# Editing a minibinder against Takifugu Collectin-12 (Collectin-3)

Target sequence: MPSVDPTPEPPRWQRCEKLLCELDPMLPMTSQDPRCSRCPAGWLWRKERCYFFSSVRLWENLNWNESAEFCWRHNSSLVVLEDPAEMDFLQCVMKKYPNFTFPWVGLTDTQQEGHWVWMDGSDLQRNMPLMVEWDSNDADCADLRGEKSLFAVSCDSYGPWVCKKKL

Starting binder: MSEKKIRKVVRSILGYLEPMADGEYYRIVKELKKEVKNGEITRESLERLRDLAEEMHAEEFADRVEELLEE

Predicted complex (target, then binder):
Amino acid sequence: MPSVDPTPEPPRWQRCEKLLCELDPMLPMTSQDPRCSRCPAGWLWRKERCYFFSSVRLWENLNWNESAEFCWRHNSSLVVLEDPAEMDFLQCVMKKYPNFTFPWVGLTDTQQEGHWVWMDGSDLQRNMPLMVEWDSNDADCADLRGEKSLFAVSCDSYGPWVCKKKL
Amino acid sequence: MSEKKIRKVVRSILGYLEPMADGEYYRIVKELKKEVKNGEITRESLERLRDLAEEMHAEEFADRVEELLEE
Repeated sequence: MPSVDPTPEPPRWQRCEKLLCELDPMLPMTSQDPRCSRCPAGWLWRKERCYFFSSVRLWENLNWNESAEFCWRHNSSLVVLEDPAEMDFLQCVMKKYPNFTFPWVGLTDTQQEGHWVWMDGSDLQRNMPLMVEWDSNDADCADLRGEKSLFAVSCDSYGPWVCKKKL
Repeated sequence: MSEKKIRKVVRSILGYLEPMADGEYYRIVKELKKEVKNGEITRESLERLRDLAEEMHAEEFADRVEELLEE
């Protein structure tokens, strides 16, 4: 339990401040306090964004297009990684849920083989130095793996996924 | 477990293994993908997938295939 501040303000973890709900490796577990979350039930809140992490049950996995469609139906998109801290957050959640392996992200090279583009149209390395491993003609979609790595996978493969939307 | 669920589980595991598979392992992955696509997943297919997952050190997936084999 966080210590209680002697002022009328709630305990530090109960205040919905950017720093309390951001960048702690344990943050996904602690930031789910309803008093801090601005996201719908079942979504994780971080830094003015809501994230949906799909089921760990393998039979509920979807292929890339189905995953993207799921996100669109929930006013969101497959996650587009915007900075290293966001990568750290996703890696933290994946470490807490080791059976959550390995989620689709919003990254493909379907338009031009070997040229990976995020769904918002930005190039792979625009926001941070990333590489897609195991790239081949048949592997046009990317999933996120441990150690901050992205793997090229067939878009028809099944996997979990992460949706992201703005508040 | 229904045949549809079994097919999804098998495809998920194959998707995980395929990027890391080379030589013999890649060939087995391709063969199993064909069997899934054709709707012809047999007990032998599941046994091959389990063994493949074990050899590739994906023991958690091997355990999940073992559960399928127990029907």

Every structure and binding outcome here comes from prediction, and nothing was measured.

## Y16D and P19Y

Y16D with P19Y was predicted to be strongly unfavorable for binding. In the starting design, the first reference, both positions lay in helix 1. Y16 rested on target F102 and hydrogen-bonded through its backbone to target R145, while P19 met target W134 and F151. The mutant had no reliable pose. A charge beside one aromatic patch, or extra bulk against the other, may have been responsible.

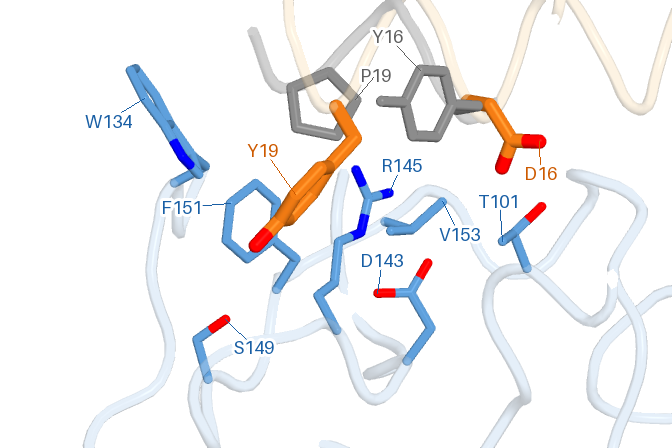
P19Y and Y16D on the reference pose near target F102's neighbor T101, W134, R145 and F151, with old side chains gray, new ones orange and target residues blue. Only one of the repeated predictions is pictured each time, with dashes for its possible hydrogen bonds; a bond that most other predictions lack is treated as absent in the text.

## K33H and E60N

Mutant K33H/E60N behaved as a severely compromised binder in the prediction. Binder K33, in helix 2, had no consistent target contact, and binder E60, in helix 4, only grazed target N99. Such sparse contacts did not explain why the mutant could not be placed with confidence.

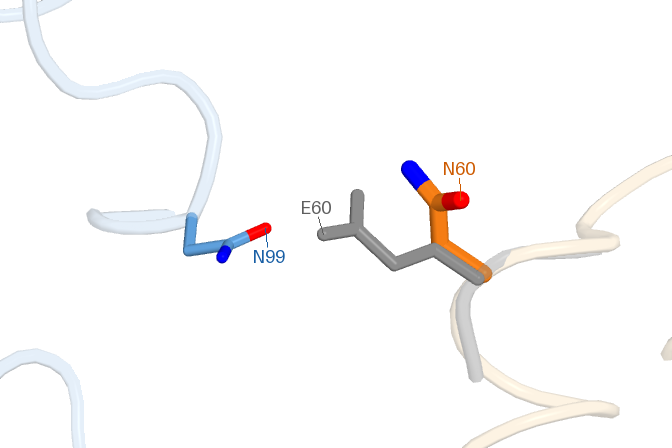
E60N, overlaid on the reference pose, with target N99.

## Y16F and E60A

Status of Y16F/E60A: predicted affinity fell far below the reference, and no dependable pose emerged. The binder kept the ring that had faced target F102, losing only its hydroxyl, and gave up the glutamate near target N99. The old contacts offered no clear cause, and neither edit could be blamed separately.

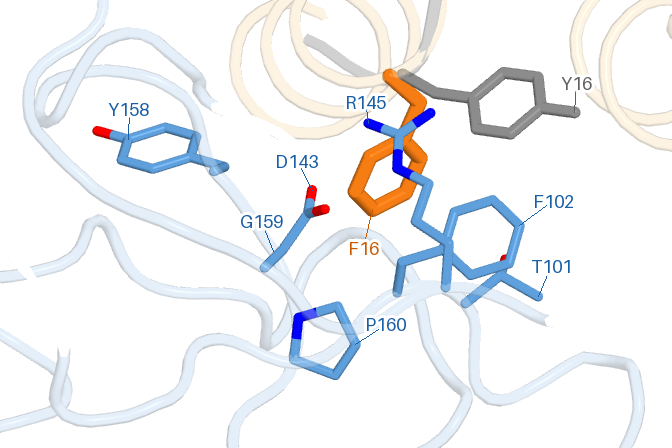
Y16F on the reference pose, near target T101, F102 and R145.

## P19V and K33Y

P19V with K33Y was computed to be very unfavorable for binding, leaving the pose uncertain. Binder K33 had no regular partner to lose, but P19 had lain against target W134 and F151. Valine is also nonpolar, yet may not reproduce the fit of proline's compact ring or its constraint on the backbone.

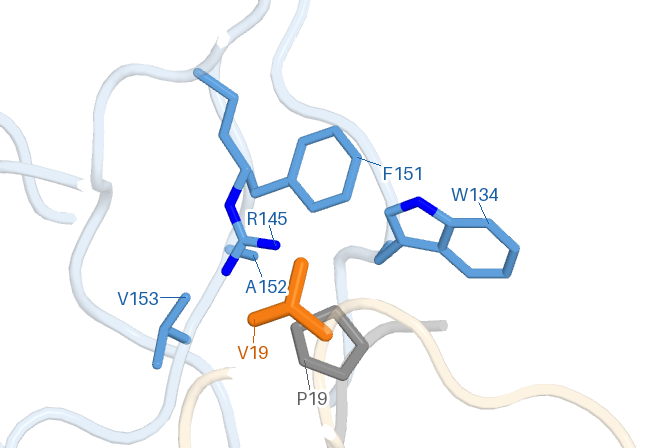
P19V superimposed on the reference pose beside target W134 and F151.

## I13F and E60D

Mutant I13F/E60D was modelled as a compromised binder, without a trustworthy pose. Binder I13 in helix 1 had packed against target L58, where a rigid phenyl ring might have fitted poorly. The shorter acid at binder position 60, near target N99, could also have contributed.

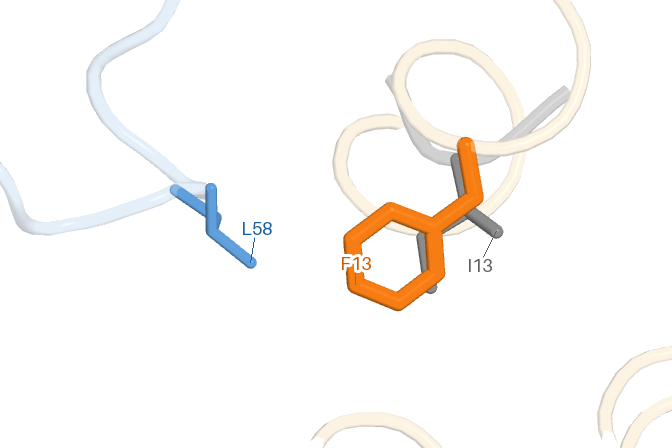
I13F beside target L58.

## K8Y and P19V

Status of K8Y/P19V: expected affinity was greatly diminished, with no convincing placement on the target. Binder K8 in helix 1 had lain along target W59 and Y158, and tyrosine replaced its flexible, charged chain with a stiff ring. P19V again altered the partner of target W134 and F151, so either site could have caused the loss.

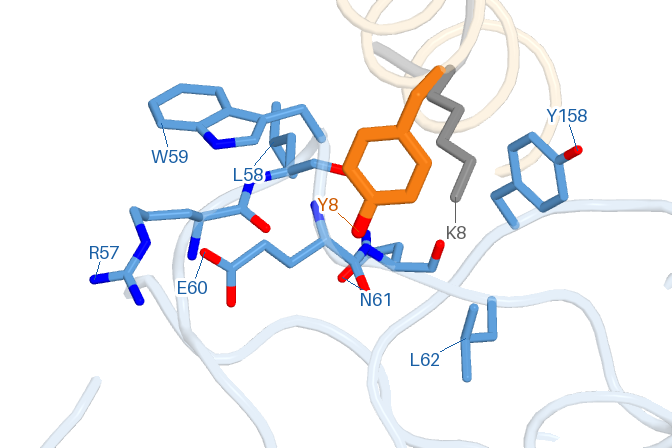
K8Y on the reference pose, near target W59, N61 and Y158.

## K33P and F61N

K33P with F61N was predicted to be highly unfavorable for binding, and the pose was unresolved. Binder F61 in helix 4 had covered target L58, a nonpolar role to which asparagine is poorly suited. Binder position 33 had no persistent target contact, but a proline there could have disrupted helix 2.

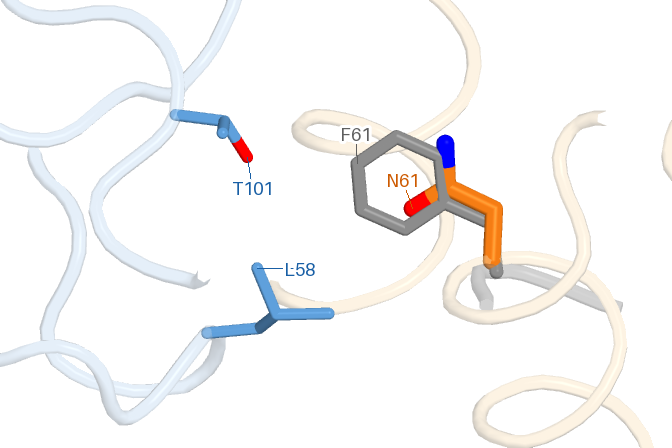
Binder edit F61N, laid onto the reference pose, with target L58 and T101.

## Y16I and N38T

Mutant Y16I/N38T behaved as an improved binder in the model. Like the tyrosine, binder I16 packed against target F102 and kept the backbone hydrogen bond to target R145. Position 38 in helix 2 had no lasting target contact before or after. A wholly nonpolar side chain may have suited F102 better, although the unchanged contacts did not establish this or separate the edits. Both were carried into the new reference.

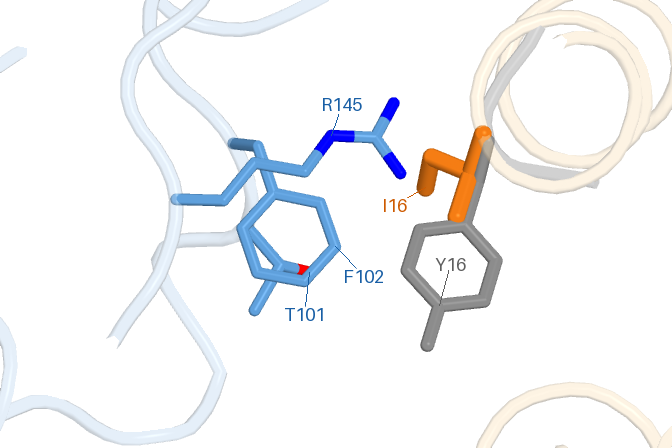
Y16I with target T101, F102 and R145.

## S12R and P19L

Status of S12R/P19L: computed affinity dropped sharply, and no reliable pose remained. Binder S12 in helix 1 had nestled against target L58 and Y158, hydrogen-bonding to target N61 and the L58 backbone. Arginine was plausibly too large for that space. Leucine also displaced the proline facing target W134 and F151.

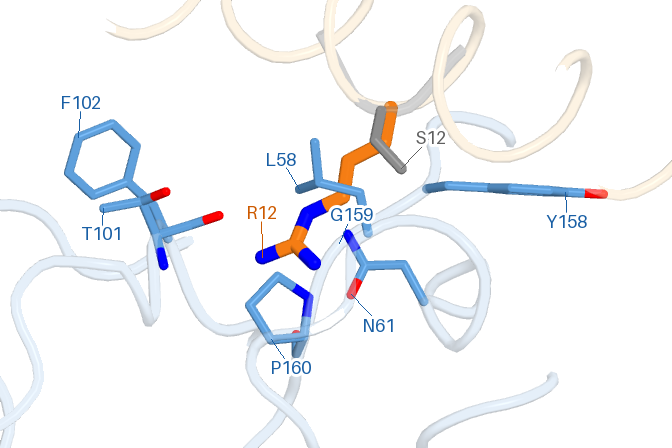
S12R on the reference pose, among target L58, N61 and Y158.

## K8E and E18R

K8E with E18R was predicted to be strongly unfavorable for binding, with no credible pose. In this reference, binder K8 packed against target W59 and Y158 and hydrogen-bonded to the backbone of target N61. Glutamate is shorter, oppositely charged and unable to donate such a bond, which may have mattered. Binder E18, also in helix 1, had only brushed target S154, though its charge was reversed too.

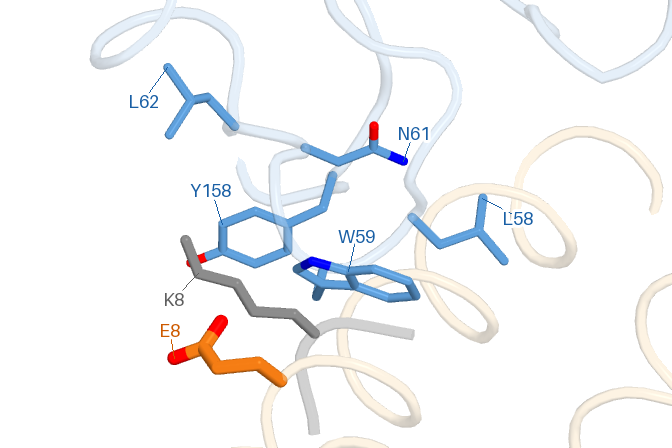
K8E near target W59, N61 and Y158.

## R11H and Y26K

Mutant R11H/Y26K was modelled as an improved binder. In helix 1, R11 had packed on target Y158 and hydrogen-bonded to both that residue and the target D156 backbone. H11 kept only the packing, so those bonds appeared dispensable. Neither tyrosine nor lysine at position 26, in helix 2, engaged the target consistently. Elsewhere, binder R64 gained a hydrogen bond to target N99, which may have helped, though it could not be traced to either edit. This mutant became the reference.

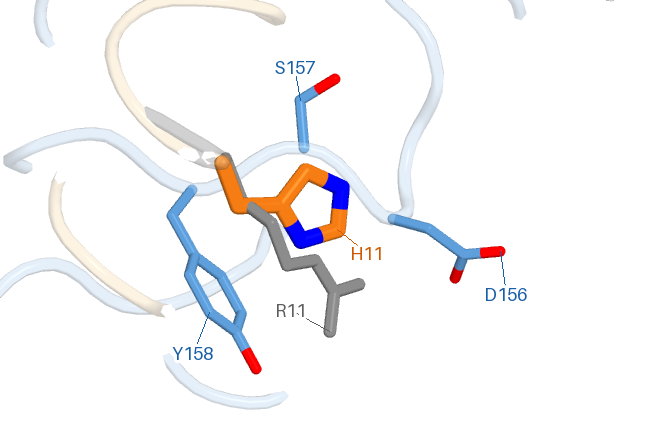
R11H beside target D156, S157 and Y158.

## G15S and K33R

Status of G15S/K33R: predicted affinity was much lower than the reference. Binder G15 in helix 1 had only skimmed target R145, V153 and S157. Serine packed against S157 and hydrogen-bonded to it and to the target Y158 backbone, while binder position 33 still just grazed target S154 and S157.

However, binder S12 traded its packing on target Y158 for L58, and binder M20 lost target F151. Even a small side chain at position 15 may have nudged the helix out of place, at a cost the new bonds did not repay.

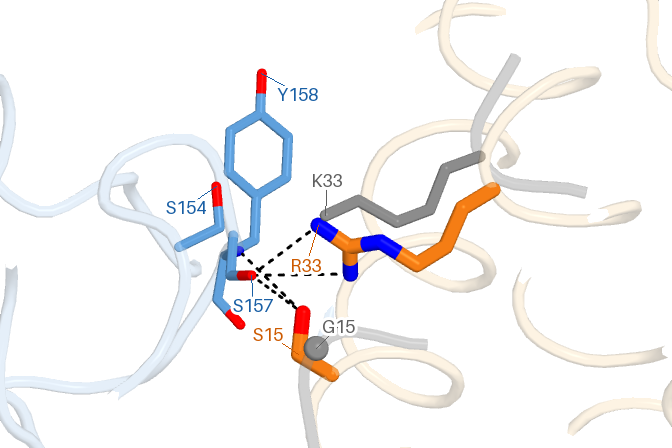
G15S and K33R with target S154, S157 and Y158.

## I13V and R64T

I13V with R64T was computed to be unfavorable for binding. Binder I13 and R64, from helices 1 and 4, had both packed against target L58. Their shorter replacements scarcely reached it, and the hydrogen bond from R64 to target N99 disappeared. Reduced coverage of the leucine was a likely contributor.

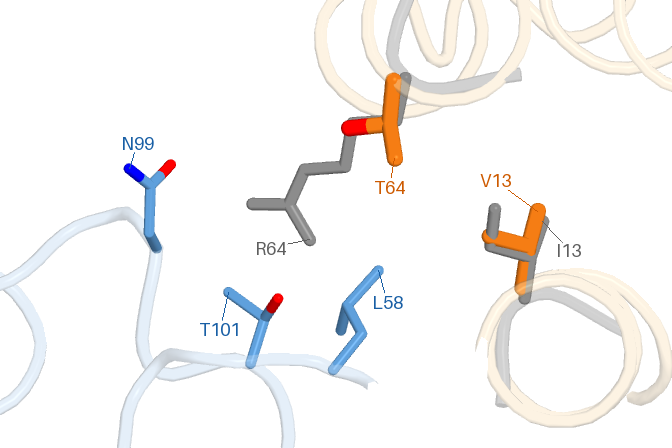
R64T and I13V near target L58, N99 and T101.

## K8R and I16F

Mutant K8R/I16F behaved as an improved binder in the prediction. Binder R8 preserved the lysine's packing on target W59 and Y158 and its bond to the target N61 backbone. Binder F16 retained target F102 and the backbone bond to R145, and also reached target L58 and T101.

The ring's wider nonpolar contact was a plausible source of the gain, though it was not isolated from K8R. Phenylalanine had earlier fared badly alongside E60A, suggesting that the accompanying edit or the background mattered. Both edits joined the reference.

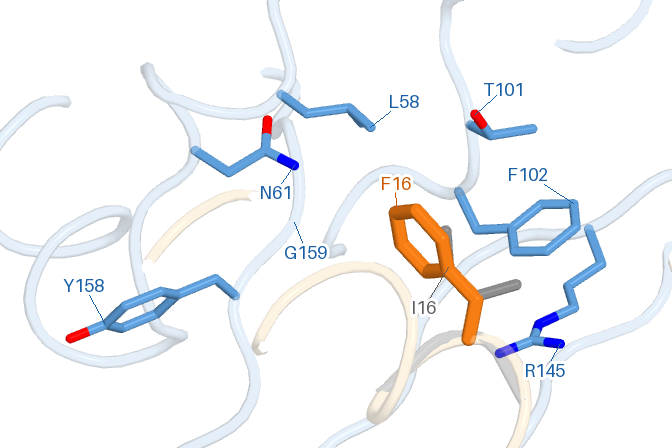
I16F among target L58, T101, F102 and R145.

## H11L and F16Y

Status of H11L/F16Y: modelled affinity was greatly reduced. Binder L11 packed against target Y158 as histidine had. Binder Y16 kept target F102 and the backbone bond to R145 but lost L58 and T101. The added hydroxyl may have prevented the ring from settling as closely, although an effect of H11L could not be excluded.

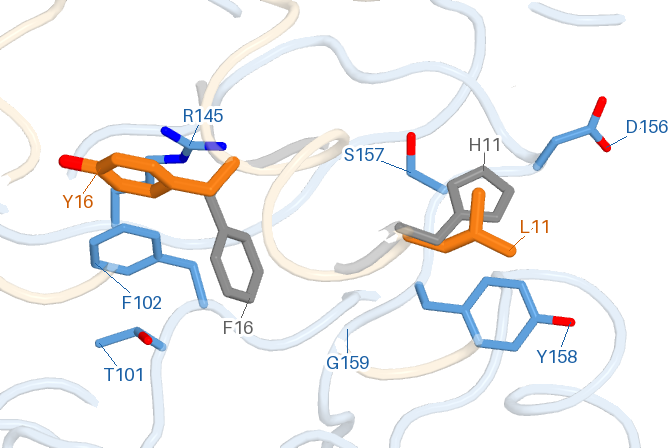
F16Y and H11L with target T101, F102, R145 and Y158.

## G15S and F16Y

G15S with F16Y was predicted to be very unfavorable for binding. Binder S15 packed against target S157 and Y158 and bonded to the Y158 backbone. Binder Y16 held only target F102, losing L58, T101 and the bond to R145. Binder F61 gained contact with target L58, but R64 lost it, and S12 again left target Y158. These changes suggested a shifted interface, to which either edit could have contributed.

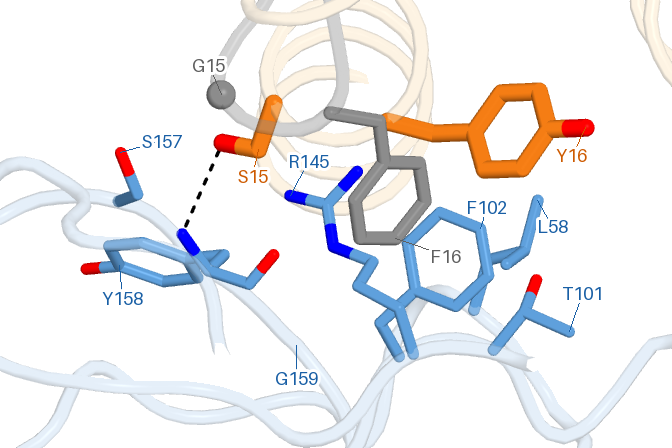
F16Y and G15S near target L58, F102, R145, S157 and Y158.

## The resulting design

The best design was the K8R/I16F mutant, which differed from the start by K8R, R11H, Y16F, Y26K and N38T. It had a confidently modelled interface and was predicted to bind far better than the starting binder.

Final binder: MSEKKIRRVVHSILGFLEPMADGEYKRIVKELKKEVKTGEITRESLERLRDLAEEMHAEEFADRVEELLEE

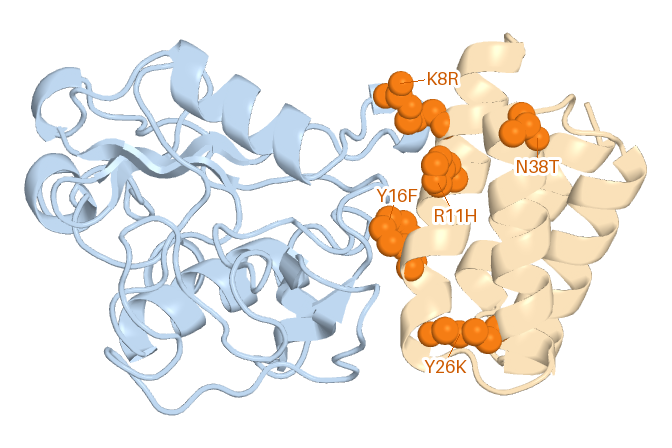
The final complex, with the target pale blue, the binder pale orange and side chains that differ from the start as orange spheres.

## What the predictions favored

Helix 1 carried most of the interface. Binder M1, K5, R8 and V9 covered target W59, while V9, I13, F16 and helix 4's R64 surrounded target L58. The predictions favored a long, positive side chain at position 8, isoleucine at 13 and a hydrophobic residue at 16, with phenylalanine in the best design. Binder F61 also met target F102, and P19 and M20 lay against target W134 and F151.

Near target Y158, the models favored histidine packing from position 11 and small residues alongside it: serine at 12, bonded to target N61, and glycine at 15. Arginine at 64 supplied a hydrogen bond to target N99.

Replacing P19, enlarging position 12 or 15, shortening 13 and 64, putting glutamate or tyrosine at 8, making 61 polar and restoring tyrosine at 16 all accompanied predicted losses. So did every edit of binder K33 or E60, despite their scant contacts. Because all edits came in pairs, these were cautions rather than rules for single positions. Overall, the predictions favored close packing on the target's leucine and aromatic side chains over additional hydrogen bonds.